# Reading a minibinder's interface with SKTS_36600

The target is the bacterial UPF0125 protein SKTS_36600.

Target sequence: MIVGVAYAATTRQAWLTVQLPDGATVKDAIERSGVLKQFPEIDLEQQKVGIFSKVCKLDAVLADGDRVEIYRPITCDPKAVRRKAKAEGAESDEAS

Starting binder sequence: SNIEYDALADVILAELMITTEENGFGEDGKKAYRRLRRSYRRNRKKGLSVAQMYRAFMKIIEEL

The two are predicted to dock like this:
Amino acid sequence: MIVGVAYAATTRQAWLTVQLPDGATVKDAIERSGVLKQFPEIDLEQQKVGIFSKVCKLDAVLADGDRVEIYRPITCDPKAVRRKAKAEGAESDEAS
Amino acid sequence: SNIEYDALADVILAELMITTEENGFGEDGKKAYRRLRRSYRRNRKKGLSVAQMYRAFMKIIEEL
């Protein structure tokens, strides 16, 4: 069967396809796609995965044509993100 | 292609929904989700690259 593996990072994205035997799992697809080598920052113990925008377990069984998705956690405290962006913006405002 | 663009947008929107649930952004998170969806539609029509679309999404998230 053939499945897709999708991952979106800040400046790079992966859109891969893999051929797997029937009964293969989400974990098999991710490992066989090569996405972990392309994106060494991926840690399946910390990141959620899914199929067609639905979170699932790594041992979930795949169907032909499924799209496996690796979700990047957007884990910044909104207060911390806003403060960091403000500091950068203030410096830019002074320079202009 | 549009299919690749749509698939990556789905991944990014799902990431925001998961983050909203984990961090409790509430109404701010819902507003960010709607802004991202609107930005996606606009940028898709403009033919922006996936990388450009992703940077536009992250800019919206930084405003949270």

All structures, and all effects on binding, are computed rather than measured.

## Helix 1 and the binder's periphery

Problem: How does p.Ile3Glu alter the binder's interaction with the target?

Solution: The predicted interaction is enhanced. The starting design cannot be placed reliably on the target, whereas this variant can, with Glu3 in helix 1 just grazing target Trp15. So light a contact explains little, though a largely exposed position may suit a charged side chain. The change is kept.

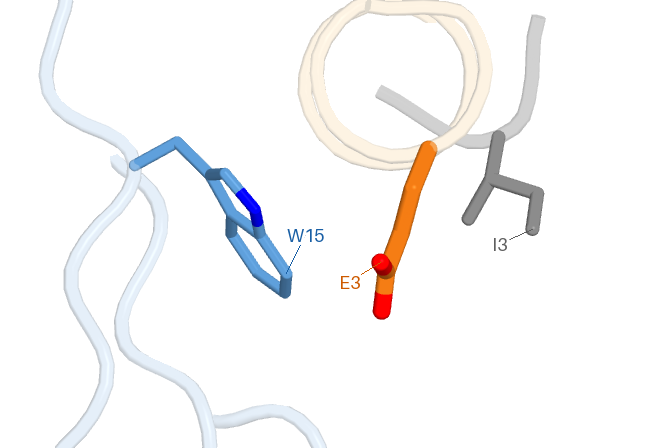
The p.Ile3Glu change beside target Trp15, with the old side chain gray, the new one orange and the target blue. Dashes in these pictures mark polar contacts in a single prediction; the description keeps to bonds found in a majority of the models.

Problem: What does p.Leu8Lys do to affinity for the target?

Solution: It lowers predicted affinity relative to the best design so far. Binder Leu8, in helix 1, rests against target Ala8 and Gln13, and with lysine the binding arrangement becomes uncertain. A charge is probably hard to accommodate in this close packing, so leucine stays.

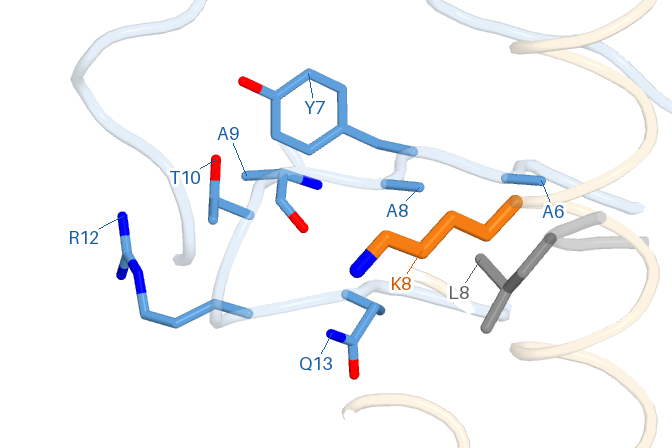
The p.Leu8Lys variant laid onto the earlier pose, near target Ala8 and Gln13.

Problem: Should I worry about what p.Glu62Lys does to binding?

Solution: No, predicted binding is about the same. Neither glutamate nor lysine keeps in touch with the target from this helix 3 position, which may be why reversing the charge matters little. The binder retains Glu62.

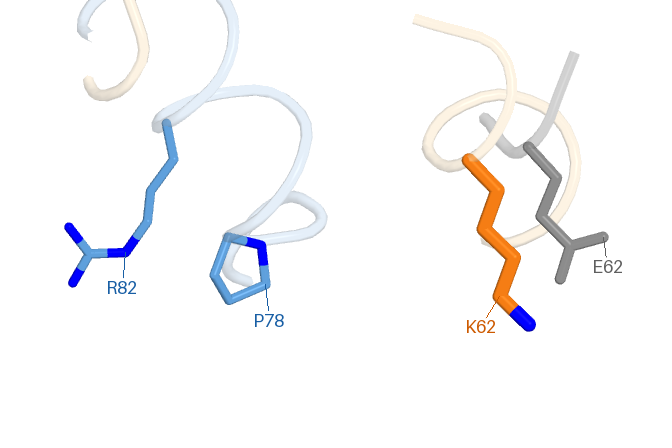
The p.Glu62Lys change, shown with target Pro78 and Arg82.

Problem: How does p.Ala14Glu affect the interaction?

Solution: It leaves the predicted strength essentially unaltered. Like alanine, glutamate at this helix 1 position lies against target Ser53 and Tyr71. The binder shifts, perhaps making room for the longer side chain without gaining from it. The change is not carried forward.

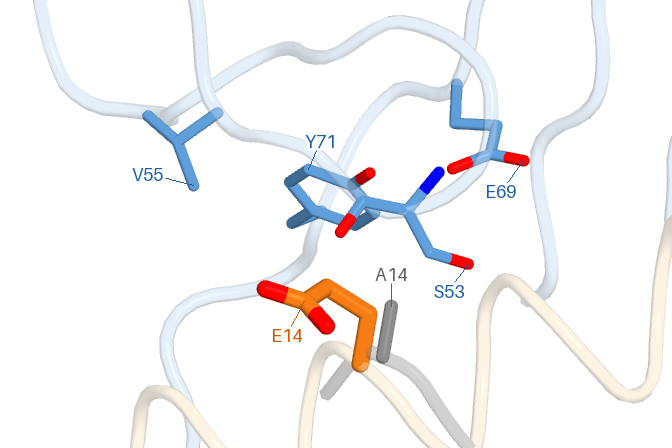
The p.Ala14Glu change beside target Ser53 and Tyr71.

Problem: What happens to affinity with p.Phe25Pro/p.Glu62Ala?

Solution: It is predicted to fall. Neither the binder's loop residue Phe25 nor its helix 3 residue Glu62 has a lasting target contact here, yet the variant has no dependable placement. Proline might distort the loop after helix 1, but this step cannot separate the changes. Both are dropped.

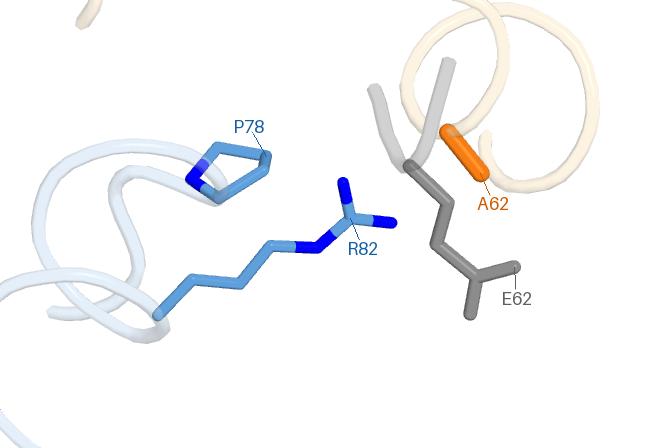
The p.Glu62Ala change laid onto the earlier pose, with target Pro78 and Arg82.

## Helix 1 along the target's strands and loops

Problem: Is p.Thr19Phe any cause for concern?

Solution: No, it is expected to enhance binding. Binder Thr19, in helix 1, meets target Ile74, while phenylalanine reaches both Ile74 and Cys76. The ring probably covers this nonpolar stretch of loop better than a small polar group does. Binder Asp10 also gains a backbone hydrogen bond to target Ser53. This becomes the best design so far.

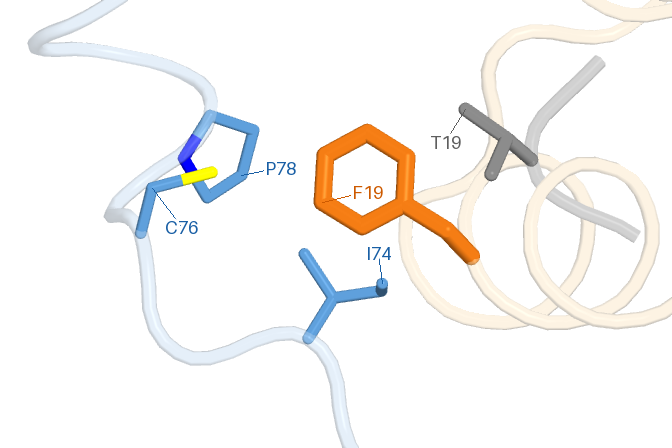
The p.Thr19Phe change beside target Ile74, Cys76 and Pro78.

Problem: How does the interaction respond to p.Val11Tyr?

Solution: The modelled interaction is greatly diminished. Binder Val11, midway along helix 1, nestles among target Ala6, Glu69 and Tyr71. With tyrosine, no convincing complex emerges, suggesting that the space is too small for an aromatic ring. Valine stays.

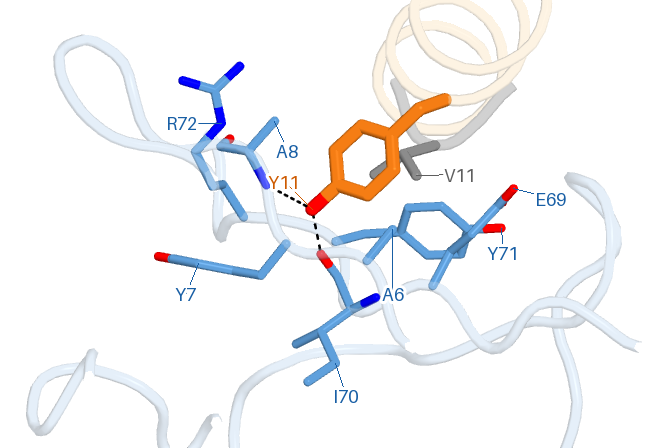
The p.Val11Tyr change among target Ala6, Glu69 and Tyr71.

Problem: What does p.Val11Leu do to affinity?

Solution: It lowers computed affinity. Leucine still meets target Glu69 and Tyr71, but trades Ala6 for Tyr7 and Ala8. Binder Leu8 loses its packing with target Ala8 and Gln13, as does binder Asp10 with target Arg67. The longer side chain seems to unsettle its neighbors, and it is not kept.

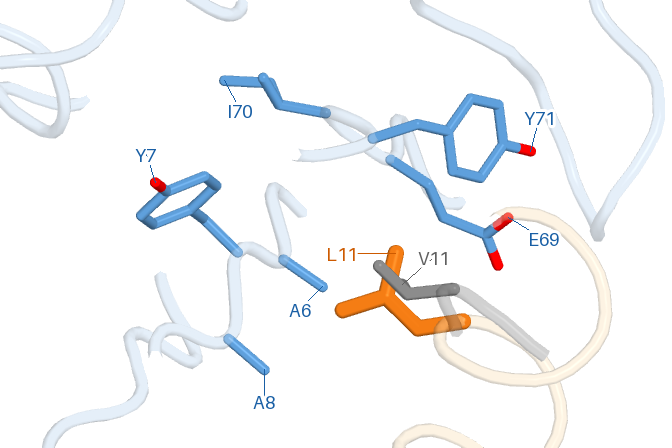
The p.Val11Leu change with target Ala6, Tyr7, Ala8, Glu69 and Tyr71.

Problem: Should I be concerned about p.Glu3Leu?

Solution: Yes, binding is predicted to worsen. In the best design so far, binder Glu3 has no persistent target contact, and leucine only brushes target Trp15. The contacts do not explain the loss, but both leucine and isoleucine trail glutamate, suggesting a preference for polarity or negative charge near the helix's start. Glutamate remains.

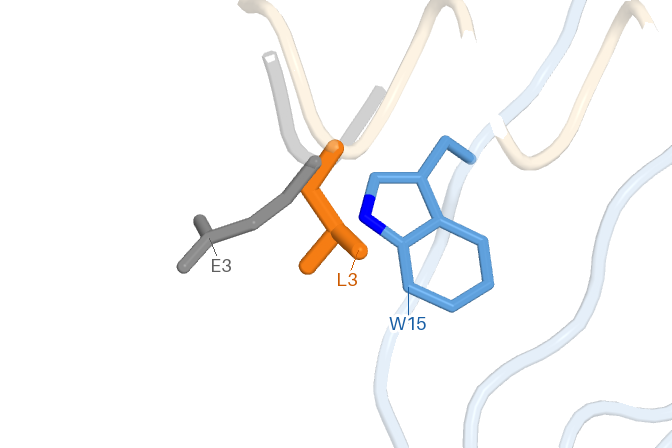
The p.Glu3Leu change beside target Trp15.

Problem: In what way does p.Phe19Gln alter the interaction?

Solution: The predicted interaction is diminished. Glutamine holds on to target Ile74 but not Cys76, and the binder moves. Its Ile12 now meets target Ala8, while its Val50 and Tyr54 part from target Gln13 and Thr10, respectively. Like threonine, glutamine appears to suit this nonpolar patch less well than phenylalanine, which stays.

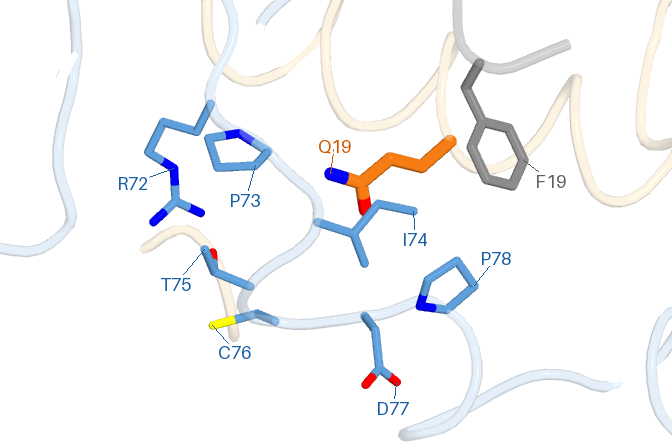
The p.Phe19Gln change near target Ile74 and Cys76.

Problem: What effect does p.Val11Ile have on affinity?

Solution: It lowers the modelled affinity. Isoleucine keeps target Glu69 and Tyr71 but touches Trp15 in place of Ala6. Packing is also lost between binder Leu8 and target Ala8, and between binder Asp10 and target Arg67. Even with valine's branching preserved, an extra carbon seems too much. The change is set aside.

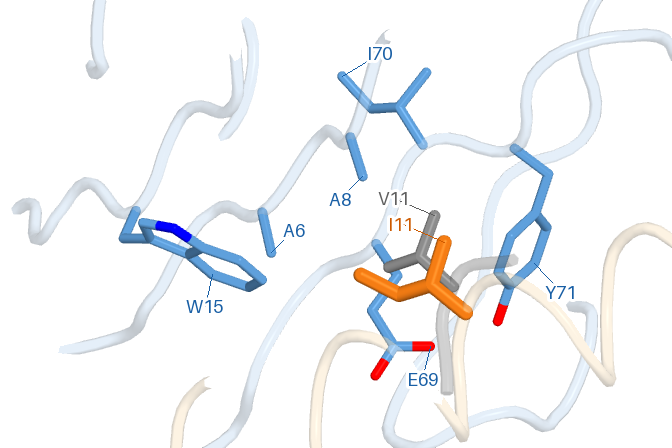
The p.Val11Ile change among target Ala6, Trp15, Glu69 and Tyr71.

Problem: Need I worry about binding with p.Ile18Trp?

Solution: Yes, weaker binding is predicted. Binder Ile18, in helix 1, fits against target Lys48, Val55 and Tyr71, and tryptophan gives up Lys48. Binder Ile12 picks up target Ala8, but binder Asp10 loses its backbone hydrogen bond to target Ser53. The bulky ring may seat the helix less well, so isoleucine is retained.

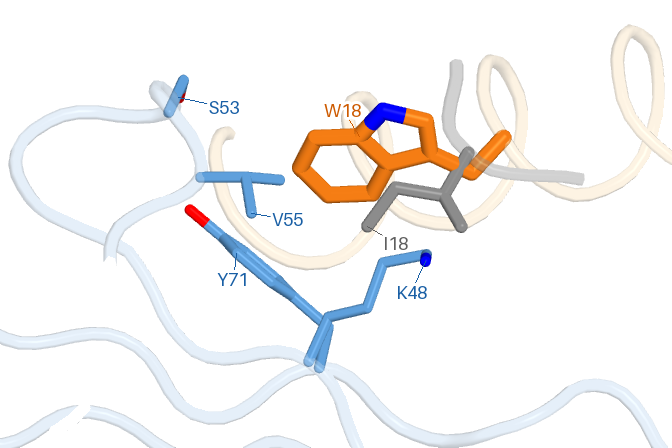
The p.Ile18Trp change beside target Lys48, Ser53, Val55 and Tyr71.

## The binder's loop and helical face

Problem: How does p.Phe25Trp change the interaction?

Solution: The computed interaction is diminished. Neither ring makes a sustained target contact from the binder's loop. Elsewhere, binder Val11 loses target Tyr71 and binder Phe19 loses target Cys76, so the effect may travel indirectly through helix 1. The binder keeps Phe25.

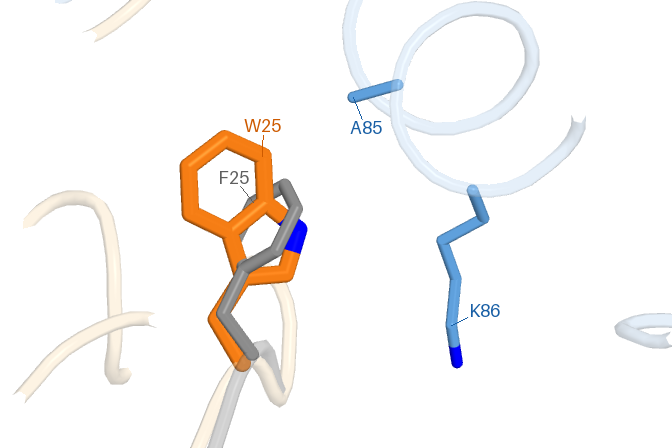
The p.Phe25Trp change with target Ala85 and Lys86, the old binder laid onto the new pose.

Problem: What does p.Val11Pro/p.Ile18Val do to affinity?

Solution: It lowers predicted affinity sharply. Binder Val11 and Ile18 both bear on target Tyr71 and its surroundings, and the variant cannot be positioned with confidence. Proline may disrupt helix 1, and valine may underfill the space at position 18, but their separate effects are unknown. Neither is kept.

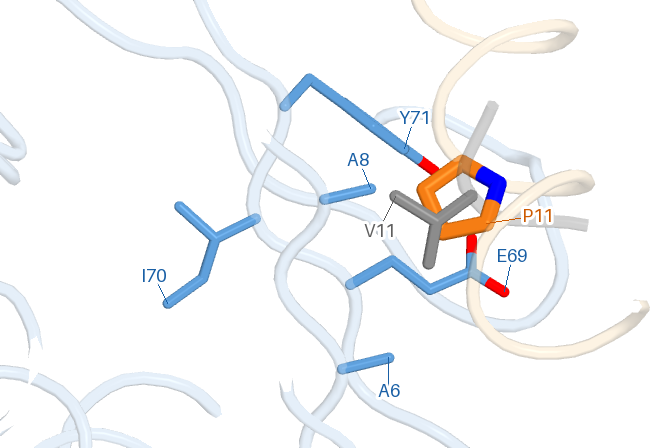
The p.Val11Pro change near target Ala6, Glu69 and Tyr71.

Problem: Is there reason to worry about p.Asn23Tyr?

Solution: Yes, binding is expected to worsen. Binder Asn23, at the end of helix 1, has no stable target partner at this step. Tyrosine reaches target Val81 and binder Ile12 gains target Ala8, but binder Phe57 comes away from target Ile74. The added contacts perhaps fail to repay that lost packing, and asparagine stays.

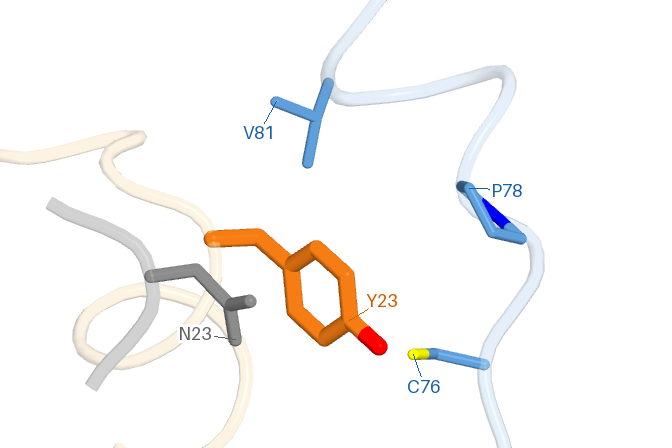
The p.Asn23Tyr change with target Cys76, Pro78 and Val81.

Problem: How does p.Val11Trp/p.Val50Phe alter the interaction?

Solution: The predicted interaction is much weaker. Binder Val11 sits against target Ala6, Glu69 and Tyr71, and binder Val50, in helix 3, against target Gln13. Enlarging both leaves no trustworthy binding arrangement. Crowding at position 11 would fit the earlier steps, although phenylalanine may contribute. Both valines remain.

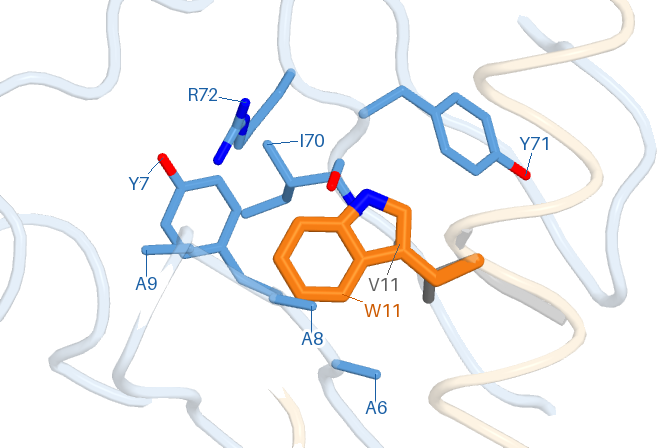
The p.Val11Trp change laid onto the earlier pose, near target Ala6, Ala8 and Tyr71.

## Hydrogen bonds and packing from helices 1 and 3

Problem: What becomes of affinity with p.Glu4Leu/p.Asp10Thr?

Solution: It is predicted to drop. At binder position 4, leucine preserves packing with target Trp15 but cannot make glutamate's hydrogen bond to target Gln13. At position 10, threonine keeps the backbone bond to target Ser53 and removes a like charge near target Glu69, but the salt bridge to target Arg67 becomes a hydrogen bond. Binder Phe19 also loses target Cys76. These losses may outweigh the relieved repulsion, though neither change is tested alone. Both are discarded.

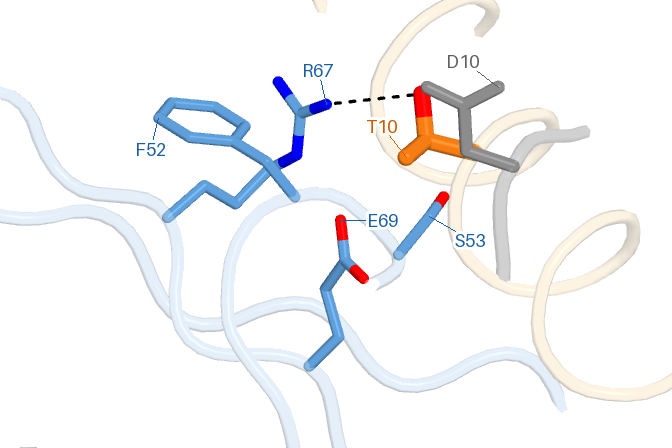
The p.Asp10Thr change beside target Ser53, Arg67 and Glu69.

Problem: Should I worry about p.Tyr54Arg/p.Phe57Met?

Solution: No, binding is predicted to improve greatly. In helix 3, binder Tyr54 hydrogen-bonds to the backbone of target Ala8 and lies along target Ala8, Ala9 and Thr10. Arginine bonds to the backbones of both Ala8 and Ala9, and rests against target Ala8 and Arg72 despite the latter's like charge. Binder Met57 preserves phenylalanine's contact with target Ile74.

Elsewhere, binder Ile12 and Val50 gain target Ala8, binder Asp28 forms a salt bridge with target Arg83, and binder Asp10 is no longer close to the negative charge of target Glu69. More flexible side chains may let the surfaces settle together, but the credit belongs to the pair. Both join the best design so far.

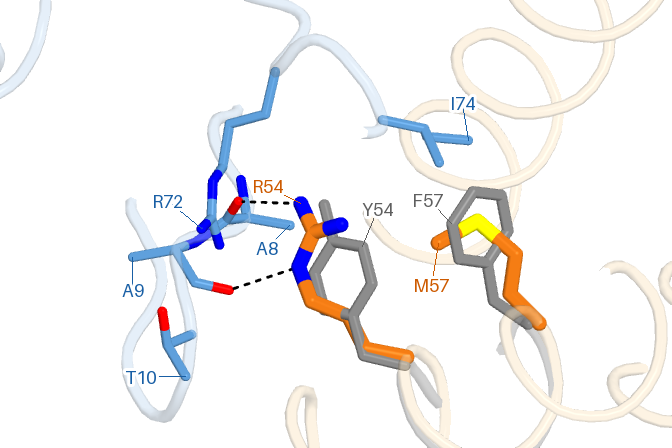
The p.Tyr54Arg/p.Phe57Met changes with target Ala8, Ala9, Thr10, Arg72 and Ile74, the old binder laid onto the new pose.

Problem: How does p.Glu4Gln/p.Ile12Ala affect the interaction?

Solution: The modelled interaction is greatly diminished. In helix 1, binder Gln4 still touches target Trp15 but lacks the hydrogen bond to target Gln13, and binder Ala12 falls short of target Ala8. Binder Leu8, Val11 and Asp28 lose target Ala8, Tyr71 and Arg83, respectively, while binder Asp10 again approaches target Glu69. The interface seems to loosen broadly, with neither change isolated as the cause. Neither is adopted.

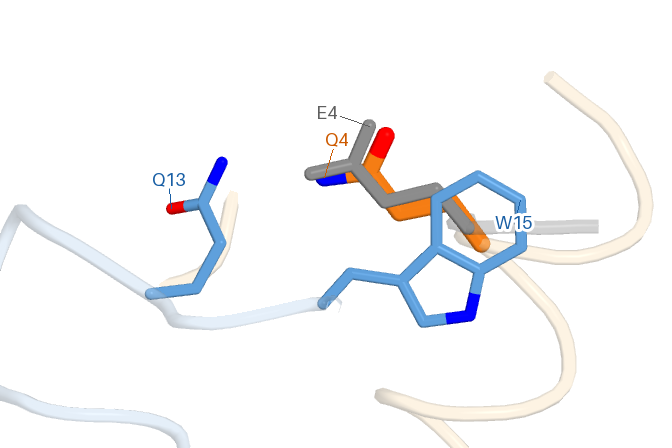
The p.Glu4Gln change beside target Gln13 and Trp15.

## The whole interface

The best design overall carries p.Ile3Glu/p.Thr19Phe/p.Tyr54Arg/p.Phe57Met. Its complex is modelled with confidence, and it is predicted to bind far better than the starting design.

Final binder sequence: SNEEYDALADVILAELMIFTEENGFGEDGKKAYRRLRRSYRRNRKKGLSVAQMRRAMMKIIEEL

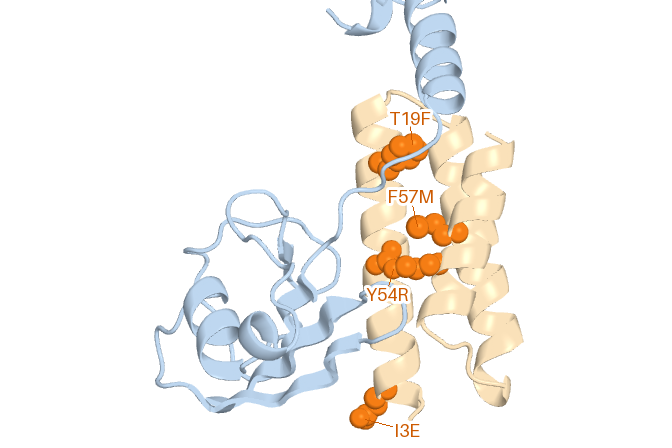
The whole final complex, with the target pale blue, the binder pale orange and side chains that differ from the start as orange spheres.

For this target, the predictions favor a closely fitted nonpolar face on binder helix 1. That means Leu8 and Ile12 against target Ala8, a compact Val11 among target Ala6, Glu69 and Tyr71, Ile18 against target Lys48, Val55 and Tyr71, and an aromatic Phe19 over target Ile74 and Cys76. On helix 3, they favor binder Arg54 and Met57 together, supplying hydrogen bonds to the target backbone and packing against target Ile74.

Acidic binder residues border this face. Glu4 hydrogen-bonds to target Gln13, while Asp10, Glu22 and Asp28 pair with target Arg67, Lys48 and Arg83, respectively, though none is tested alone. Glutamate is preferred at binder position 3, while position 14 tolerates glutamate and position 62 lysine.

The predictions disfavor anything larger than valine at binder position 11, lysine at 8, threonine or glutamine at 19, aliphatic side chains at 3, and bulkier aromatic replacements at 18, 23 and 25.